The target was a HIT family protein from an unclassified Lentzea.

Target sequence: MTSRVTLDSDSYLALTRRACFVCELLAGNPDYPHHVAYRDDVAIVFASRFPSVAGHFLVAPVEHREHAITDFTPDEYAAIQHVVHRAGTALSAVLPVERLYVLSLGSQQANRHVHWHLAPLPPGVPYEEQQIAVFEASRGVLDLPDDEVADLARRVGQLMA

Starting binder sequence: MDVERLIKIFIREIKNNKSPPMVEIRKQLEKLLEKVQSGEGLSEEEMKLLFMLLDIVIEDQNG

Here is the predicted structure of the unmutated complex.
């Protein structure tokens, strides 16, 4: 008799659905040890723990909002996009960037707190590995030394100050 | 990136996480790592399980 372990994503998502990674990070939960570059009353800017490229950062509102458009007034949307632009400008000043990708996805099943990815594509990446492919975990994540990520977050924050 | 290194990165990132889902995922990743380190490859089903677990960790821990 052959035993099979079959897991579906809905079963695992039901187990994990109770926490918001942004709210937990803001609360200082040690289970969410992100390097924060910048925070104000509008948004928090922090390094991805699973970077696709060097300088893969996230920008999220400090309030728990879920929908990128309909949960913001025009003025609120402009304010958070100004933070996104400032963070992207800082990243572009400290890293070699061929193209800065800006992307917001998330889902209603998990990672519901809205966030924008900033992914600075360096020169020389093969075309087939660009665009959406950058964000696929099956293509790997970078193993960056923690002190280098911390230093980059510090430099970005200094430029955003 | 090879599979062994990828599994090690994710185990490292959640090794101190006490939440029950992350503890269970870490245990599953450790079993897969042992198989890879023994010189066995992962089956197609085990590769699918691996990437499902990694996606869940990313979504739960990082977005």
């Amino acid at each position: 008799m052959t035993s099979r372990v079959t897991l579906d994503s809905d079963s695992y998502l039901a187990l994990t659905r109770r926490a918001c990674f942004v709210c937990e990070l803001l609360a200082g939960n040690p289970d969410y040890p992100h390097h924060v570059a910048y925070r104000d009353d509008v948004a928090i800017v922090f390094a991805s723990r699973f970077p696709s490229v060097a300088g893969h950062f996230l920008v999220a509102p400090v309030e728990h909002r879920e929908h990128a458009i309909t949960d913001f007034t025009p003025d609120e949307y402009a304010a958070i996009q100004h933070v996104v632009h400032r963070a992207g400008t800082a990243l572009s000043a400290v890293l070699p960037v061929e193209r800065l990708y800006v992307l917001s996805l998330g889902s209603q099943q998990a990672n519901r707190h809205v966030h924008w990815h900033l992914a600075p594509l360096p020169p020389g990446v093969p075309y087939e590995e660009q665009q959406i492919a950058v964000f696929e975990a099956s293509r790997g994540v970078l193993d960056l030394p923690d002190d280098e990520v911390a230093d980059l977050a510090r430099r970005v924050g200094q430029l955003m100050a | 990136m090879d599979v062994e290194r990828l599994i090690k990165i994710f185990i490292r990132e959640i090794k101190n996480n006490k939440s029950p889902p992350m503890v269970e995922i870490r245990k599953q990743l450790e079993k897969l790592l042992e198989k890879v380190q023994s010189g066995e490859g992962l089956s197609e089903e085990e590769m699918k399980l691996l990437f499902m677990l990694l996606d869940i960790v990313i979504e739960d821990q990082n977005g």

The structures and effects on binding described here are a model's predictions, plausible estimates rather than measurements.

## Trial 1

The starting binder was the first template, the best design so far, and received the swaps F10P, Q61F and G63A. Binder F10 had rested against target F50. Q61 had contacted target Y32 and hydrogen-bonded to H34 and R49, while the backbone of the terminal G63 had bonded to target H115.

The combination was predicted to impair binding severely, and the binder could not be placed reliably. Proline may have disrupted helix 1, and phenylalanine cannot reproduce glutamine's side-chain hydrogen bonds.

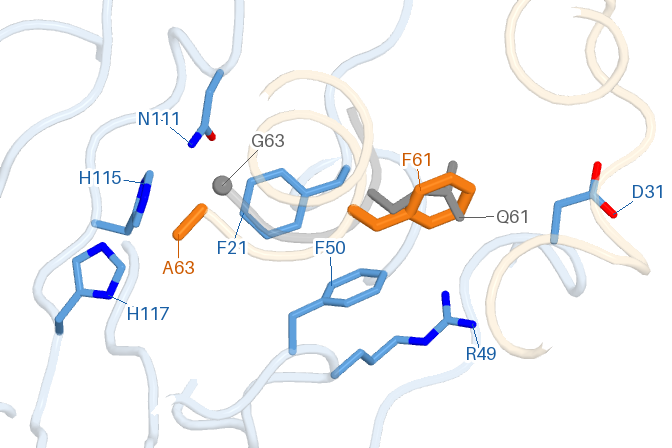
Q61F and G63A near target R49, F50 and H115, with old side chains in gray, new ones in orange and target residues in blue. These views use one predicted model apiece and draw its polar contacts as dashes; the text goes by what most predictions agree on, which may be fewer bonds.

## Trial 2

E59D shortened a binder side chain lying against target A110 and N111. N62D added a charge to a residue that had touched target F50 and hydrogen-bonded to H34, S48 and the R49 backbone.

This pair was predicted to improve binding greatly and became the template. D59 formed a hydrogen bond to N111, D62 kept the asparagine's partners, and binder F10 gained contact with target V141. The shorter acid may have fitted N111 better, while a carboxylate at 62 probably suited the surrounding hydrogen-bond donors.

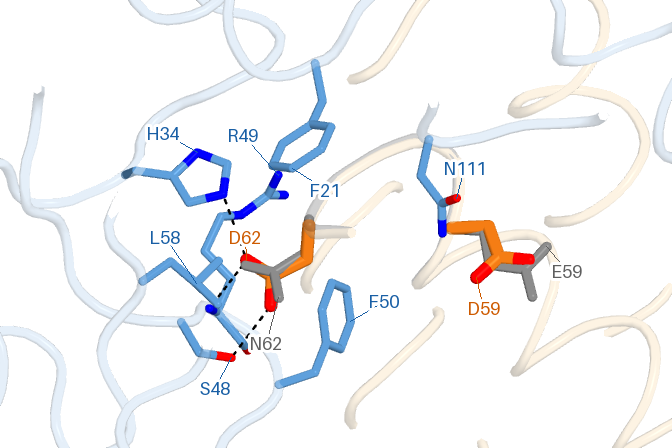
N62D and E59D with target H34, S48, R49 and N111.

## Trial 3

The swaps were F10V, I58Y and D60H. Binder F10 had touched target F50 and V141, I58 had touched F50, and D60 had lain against target T16.

Together they were predicted to impair binding, and the template was kept. Y58 additionally reached target A137 and V141, and H60 reached A19, A110 and Y32, hydrogen-bonding to the last. The smaller V10 lost V141, and binder M1 left target G140. Those losses may have outweighed the additions.

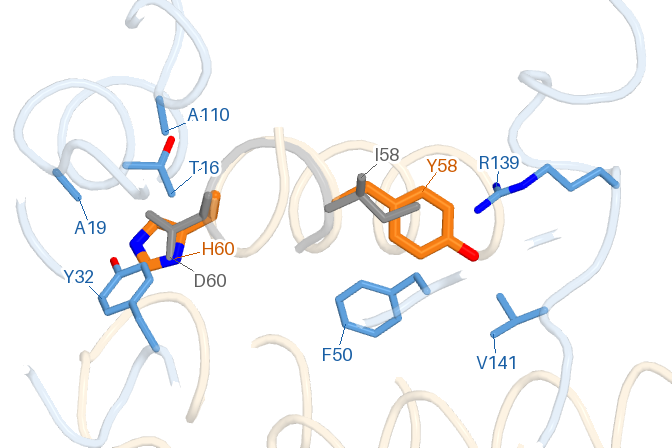
D60H and I58Y with target T16, Y32, F50 and V141.

## Trial 4

R12H changed a binder residue that had formed a salt bridge with target D143. Q61E and G63M altered the binder's C-terminal end, which had bonded to target H34, R49 and H115.

A large impairment of binding was predicted, with no dependable arrangement of the complex. Histidine is shorter than arginine and mostly neutral, so it may have given up the salt bridge, although either other swap could have contributed.

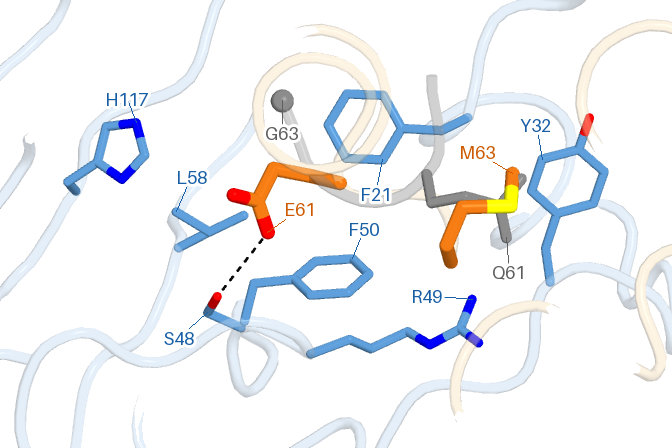
Q61E and G63M near target Y32, R49, F50 and H117.

## Trial 5

N17F enlarged a binder loop residue beside target D31. D62N restored the original amide at the position bonded to target H34, S48 and R49.

The variant was predicted to impair binding and was set aside. F17 still touched D31, but N62 lost the H34 bond and the F50 contact. New bonds from binder D60 and Q61 to target Y32 and D31 apparently did not compensate.

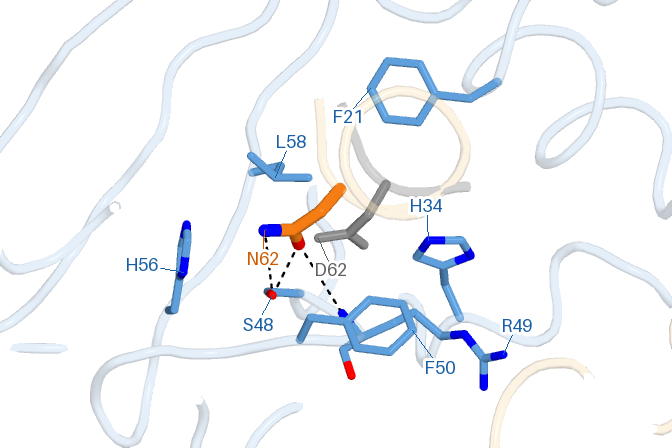
D62N with target H34, S48, R49 and F50.

## Trial 6

D62N was combined with N16P, Q28K and D55H. Binder D62 had sat among target H34, S48, R49 and F50. The other residues were peripheral, with N16 grazing target D31, Q28 grazing R4, L7 and Y12, and D55 grazing A137.

These swaps were predicted to impair binding sharply. N62 again lacked the H34 bond, while P16, K28 and H55 made at most faint contact. The contacts did not account for so large a decline, though proline may have strained the loop.

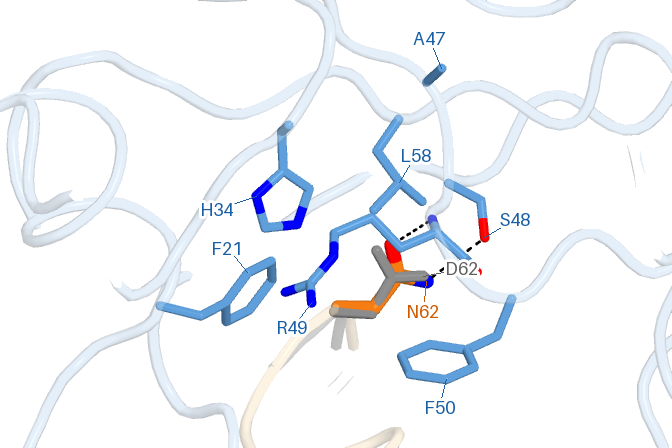
D62N near target F21, H34, S48 and R49.

## Trial 7

This trial introduced I56L, D59R, D62V and G63V. Binder I56 had rested on target Y12. D59 had hydrogen-bonded to target N111, D62 to H34, S48 and R49, and G63 to H115.

The set was predicted to impair binding heavily, leaving the binder's position uncertain. It removed both acids introduced in trial 2, reversing one charge and making the other site nonpolar, which probably disrupted the polar network.

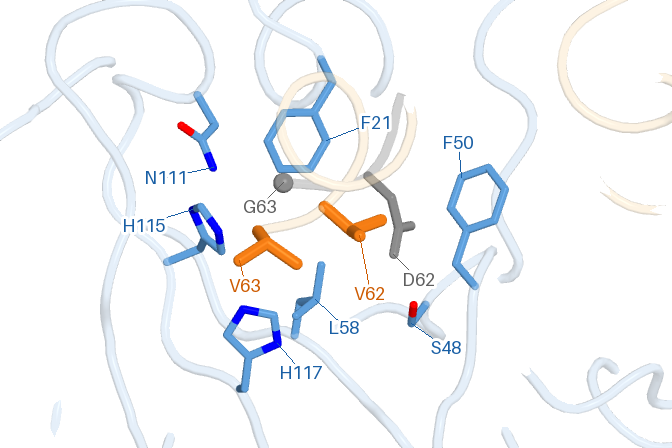
D62V and G63V near target S48, F50, N111 and H115.

## Trial 8

R5Y, Q28M and E45L each replaced a polar binder residue with a more hydrophobic one. R5 had formed a salt bridge with target D143, Q28 had brushed R4, L7 and Y12, and E45 had made no persistent contact.

The prediction was impaired binding, so the template stood. Y5 hydrogen-bonded to D143, M28 only skimmed target T6 and L15, and L45 stayed clear of the target. The added hydrophobic surface may have found too little to bury against.

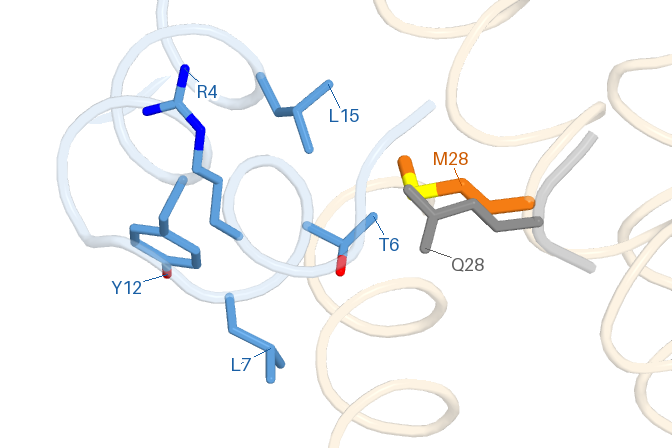
Q28M near target T6, L7, Y12 and L15.

## Trial 9

D60N and D62N neutralized two binder acids. D60 had touched target T16, and D62 had bonded to target H34, S48 and R49.

These conservative swaps were predicted to impair binding. N60 kept T16, while N62 retained S48, R49 and F50 but lost H34. That recurring loss suggested that aspartate held H34 more dependably, although the starting design's asparagine had made the same bond.

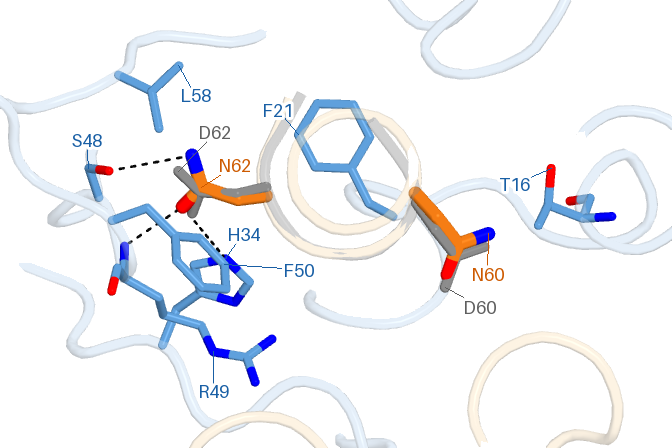
D62N and D60N with target T16, H34, S48 and R49.

## Trial 10

The swaps were R5A, E13Q, K18Q and F51L. Binder R5 and E13 had formed salt bridges with target D143 and R49, respectively. K18 had grazed target D31, and F51 had touched S138.

The variant was predicted to improve binding and became the template. Both salt bridges disappeared, but Q13 added a hydrogen bond to the R49 backbone and stayed against F50, while L51 kept S138. The Q18 backbone bonded to D31, and binder N17 bonded to the D31 backbone. These hydrogen bonds may have been worth more than the lost charge pairs, although similar D31 bonds had appeared in trials 3 and 8 without a net benefit.

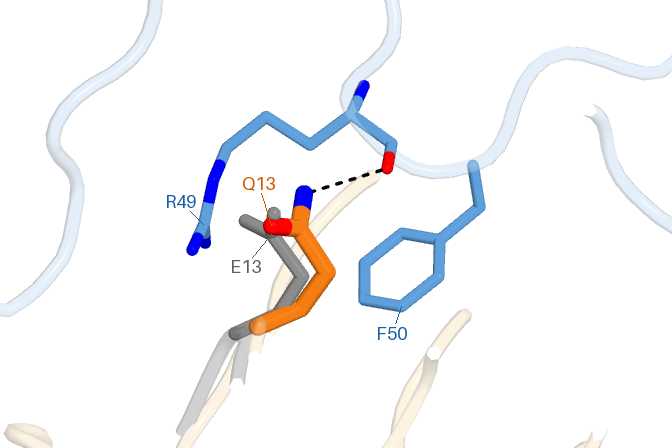
E13Q with target R49 and F50.

## Trial 11

Q13N, V57L, D59E and G63S made modest changes in side-chain size. Binder Q13 had bonded to target R49 and, like V57, touched F50. D59 had bonded to target N111, and the G63 backbone to N111 and H115.

Binding was predicted to be strongly impaired, and no trustworthy placement emerged. Shortening residue 13 and lengthening residue 59 may have misaligned their hydrogen bonds, but no swap was tested alone.

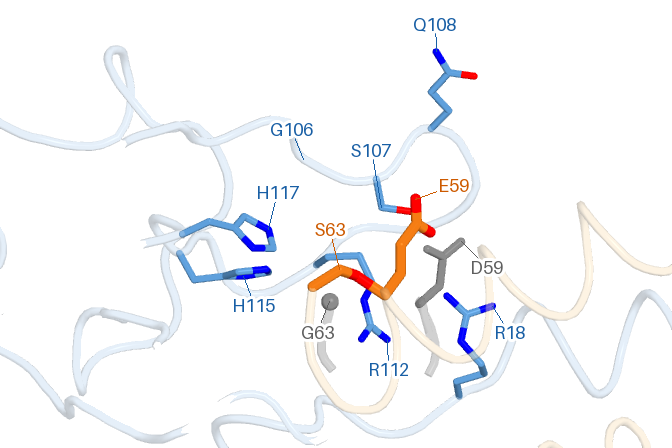
G63S and D59E near target Q108, R112, H115 and H117.

## Trial 12

F10Y and I25R changed hydrophobic binder residues that had lain against target F50 and V141, and against Y12, respectively. D62E and G63S changed the tail bonded to target H34, S48, R49, N111 and H115.

Together they were predicted to impair binding greatly, and the complex could not be modelled with confidence. Possible causes included the added polarity at hydrophobic contacts and an acid too long for the site at 62.

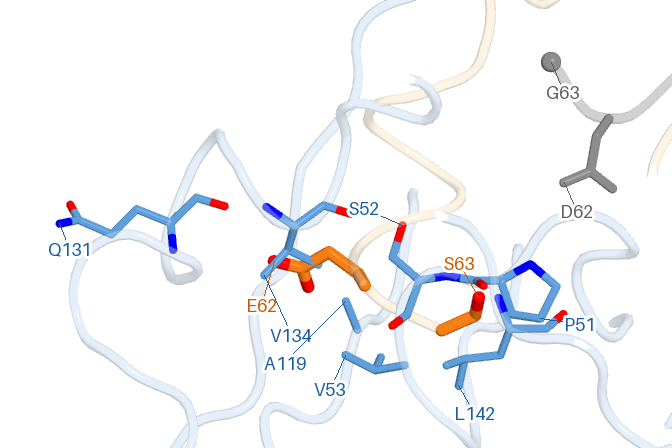
D62E and G63S, with the variant laid onto the template's pose, near target P51, S52, V53 and L142.

## Trial 13

L49I altered a binder helix 3 residue that had touched target L7. It accompanied D62N, at the position bonded to target H34, S48 and R49.

This pair was predicted to impair binding substantially. I49 no longer held a contact, N62 lost H34 and F50, and binder G63 lost its bond to target N111. Binder D60 and Q61 gained bonds to target Y32 and D31, as in trial 5, suggesting that the C-terminal end had shifted.

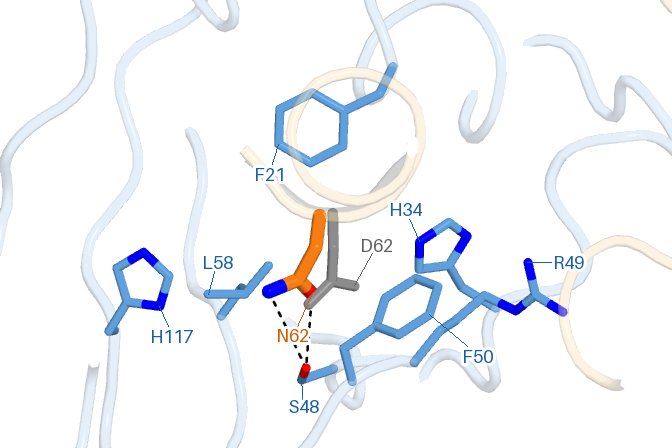
D62N with target H34, S48, F50 and H117.

## Trial 14

The swaps were S19R, M22L and G63H. Binder S19 and M22 had only brushed target D31 and T16, respectively, while G63 had bonded to N111 and H115 through its backbone.

They were predicted to improve binding and were carried into the template. R19 lay against D31 and Y32 and hydrogen-bonded to Y32. H63 kept the backbone bonds and added contact with target L58 and H117, while L22 remained marginal. Binder L6 also gained target G140. The larger side chains at 19 and 63 probably covered unused surface, so glycine was not required at the terminus.

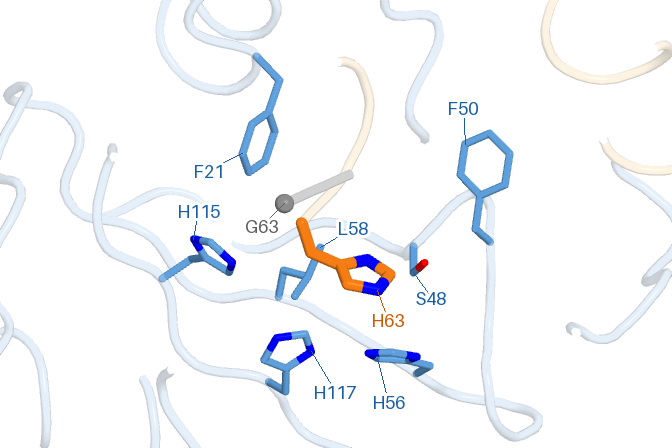
G63H with target L58, H115 and H117.

## Trial 15

M1S, Q18H and D62H were made together. Binder M1 had touched target S138, the Q18 backbone had bonded to D31, and D62 had bonded to H34, S48 and R49.

The outcome was a steep predicted impairment of binding, without a reliable docked structure. Replacing the small acid at 62 with a bulkier ring was a plausible cause, though it was not isolated.

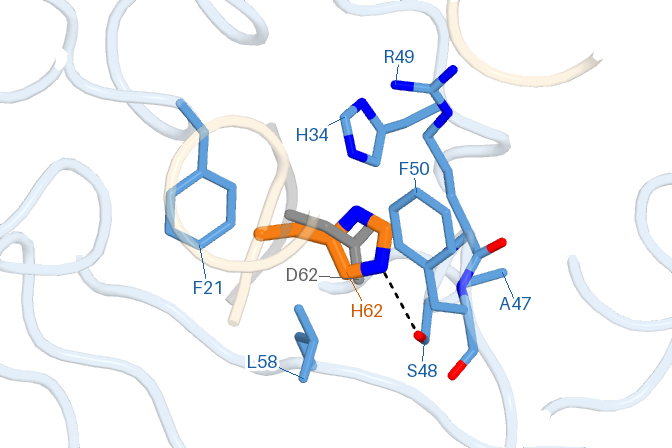
D62H near target H34, S48, R49 and F50.

## Trial 16

L22Q, E24R and I56V changed the binder face opposite the target helix carrying Y12. L22 had grazed target T16, E24 had touched Y12, and I56 had fitted against S9, Y12 and L13.

The swaps were predicted to impair binding markedly. Q22 remained marginal, R24 merely skimmed target L15, and V56 kept only faint contacts. Binder R19 also lost its bond to target Y32. Valine, one carbon smaller than isoleucine, may have loosened this face, along with the charge reversal at 24.

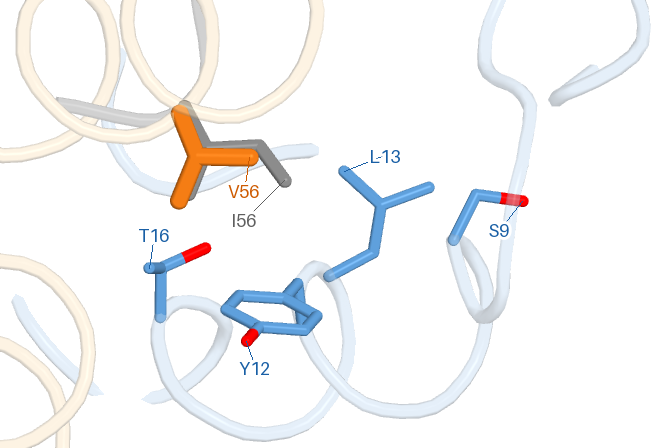
I56V with target S9, Y12, L13 and T16.

## Final design

The best design came from trial 14 and carried R5A, E13Q, K18Q, S19R, M22L, F51L, E59D, N62D and G63H. Its interface was modelled confidently, and it was predicted to bind far better than the starting design.

Final binder sequence: MDVEALIKIFIRQIKNNQRPPLVEIRKQLEKLLEKVQSGEGLSEEEMKLLLMLLDIVIDDQDH

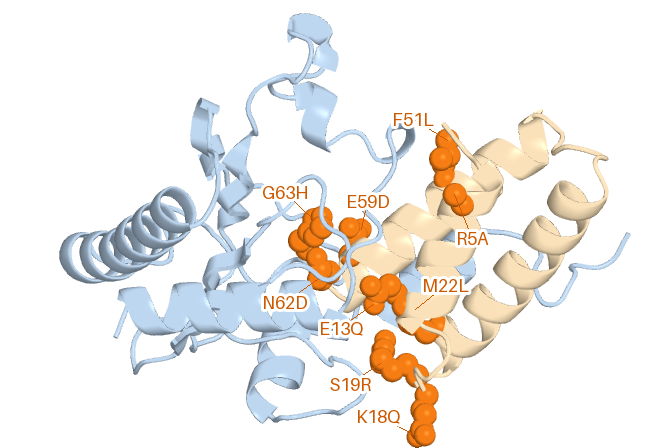
The final complex, with the target in pale blue, the binder in pale orange and side chains that differ from the start as orange spheres.

## What the target wants

Because swaps always came in groups, preferences at single positions remained inferences. The predictions most consistently favored aspartate at binder position 62, bonded to target H34, S48 and the R49 backbone, since every variant that replaced it fared worse. Around it they favored the short acid D59 at target N111, the amide Q61 at H34 and R49, and H63 against L58 and H117.

Elsewhere, they favored hydrophobic binder residues F10, V57 and I58 around target F50, I9 at V141, and I25, L53 and I56 against Y12. The preferred polar partners were binder Q13 for target R49, R12 for D143, and N17, Q18 and R19 for D31 and Y32. The original salt bridges from positions 5 and 13 appeared dispensable.

The predictions argued against neutralizing or enlarging D62, lengthening D59, shrinking F10 or I56, introducing proline at 10 or 16, and adding hydrophobic side chains where the target offered little to bury them against.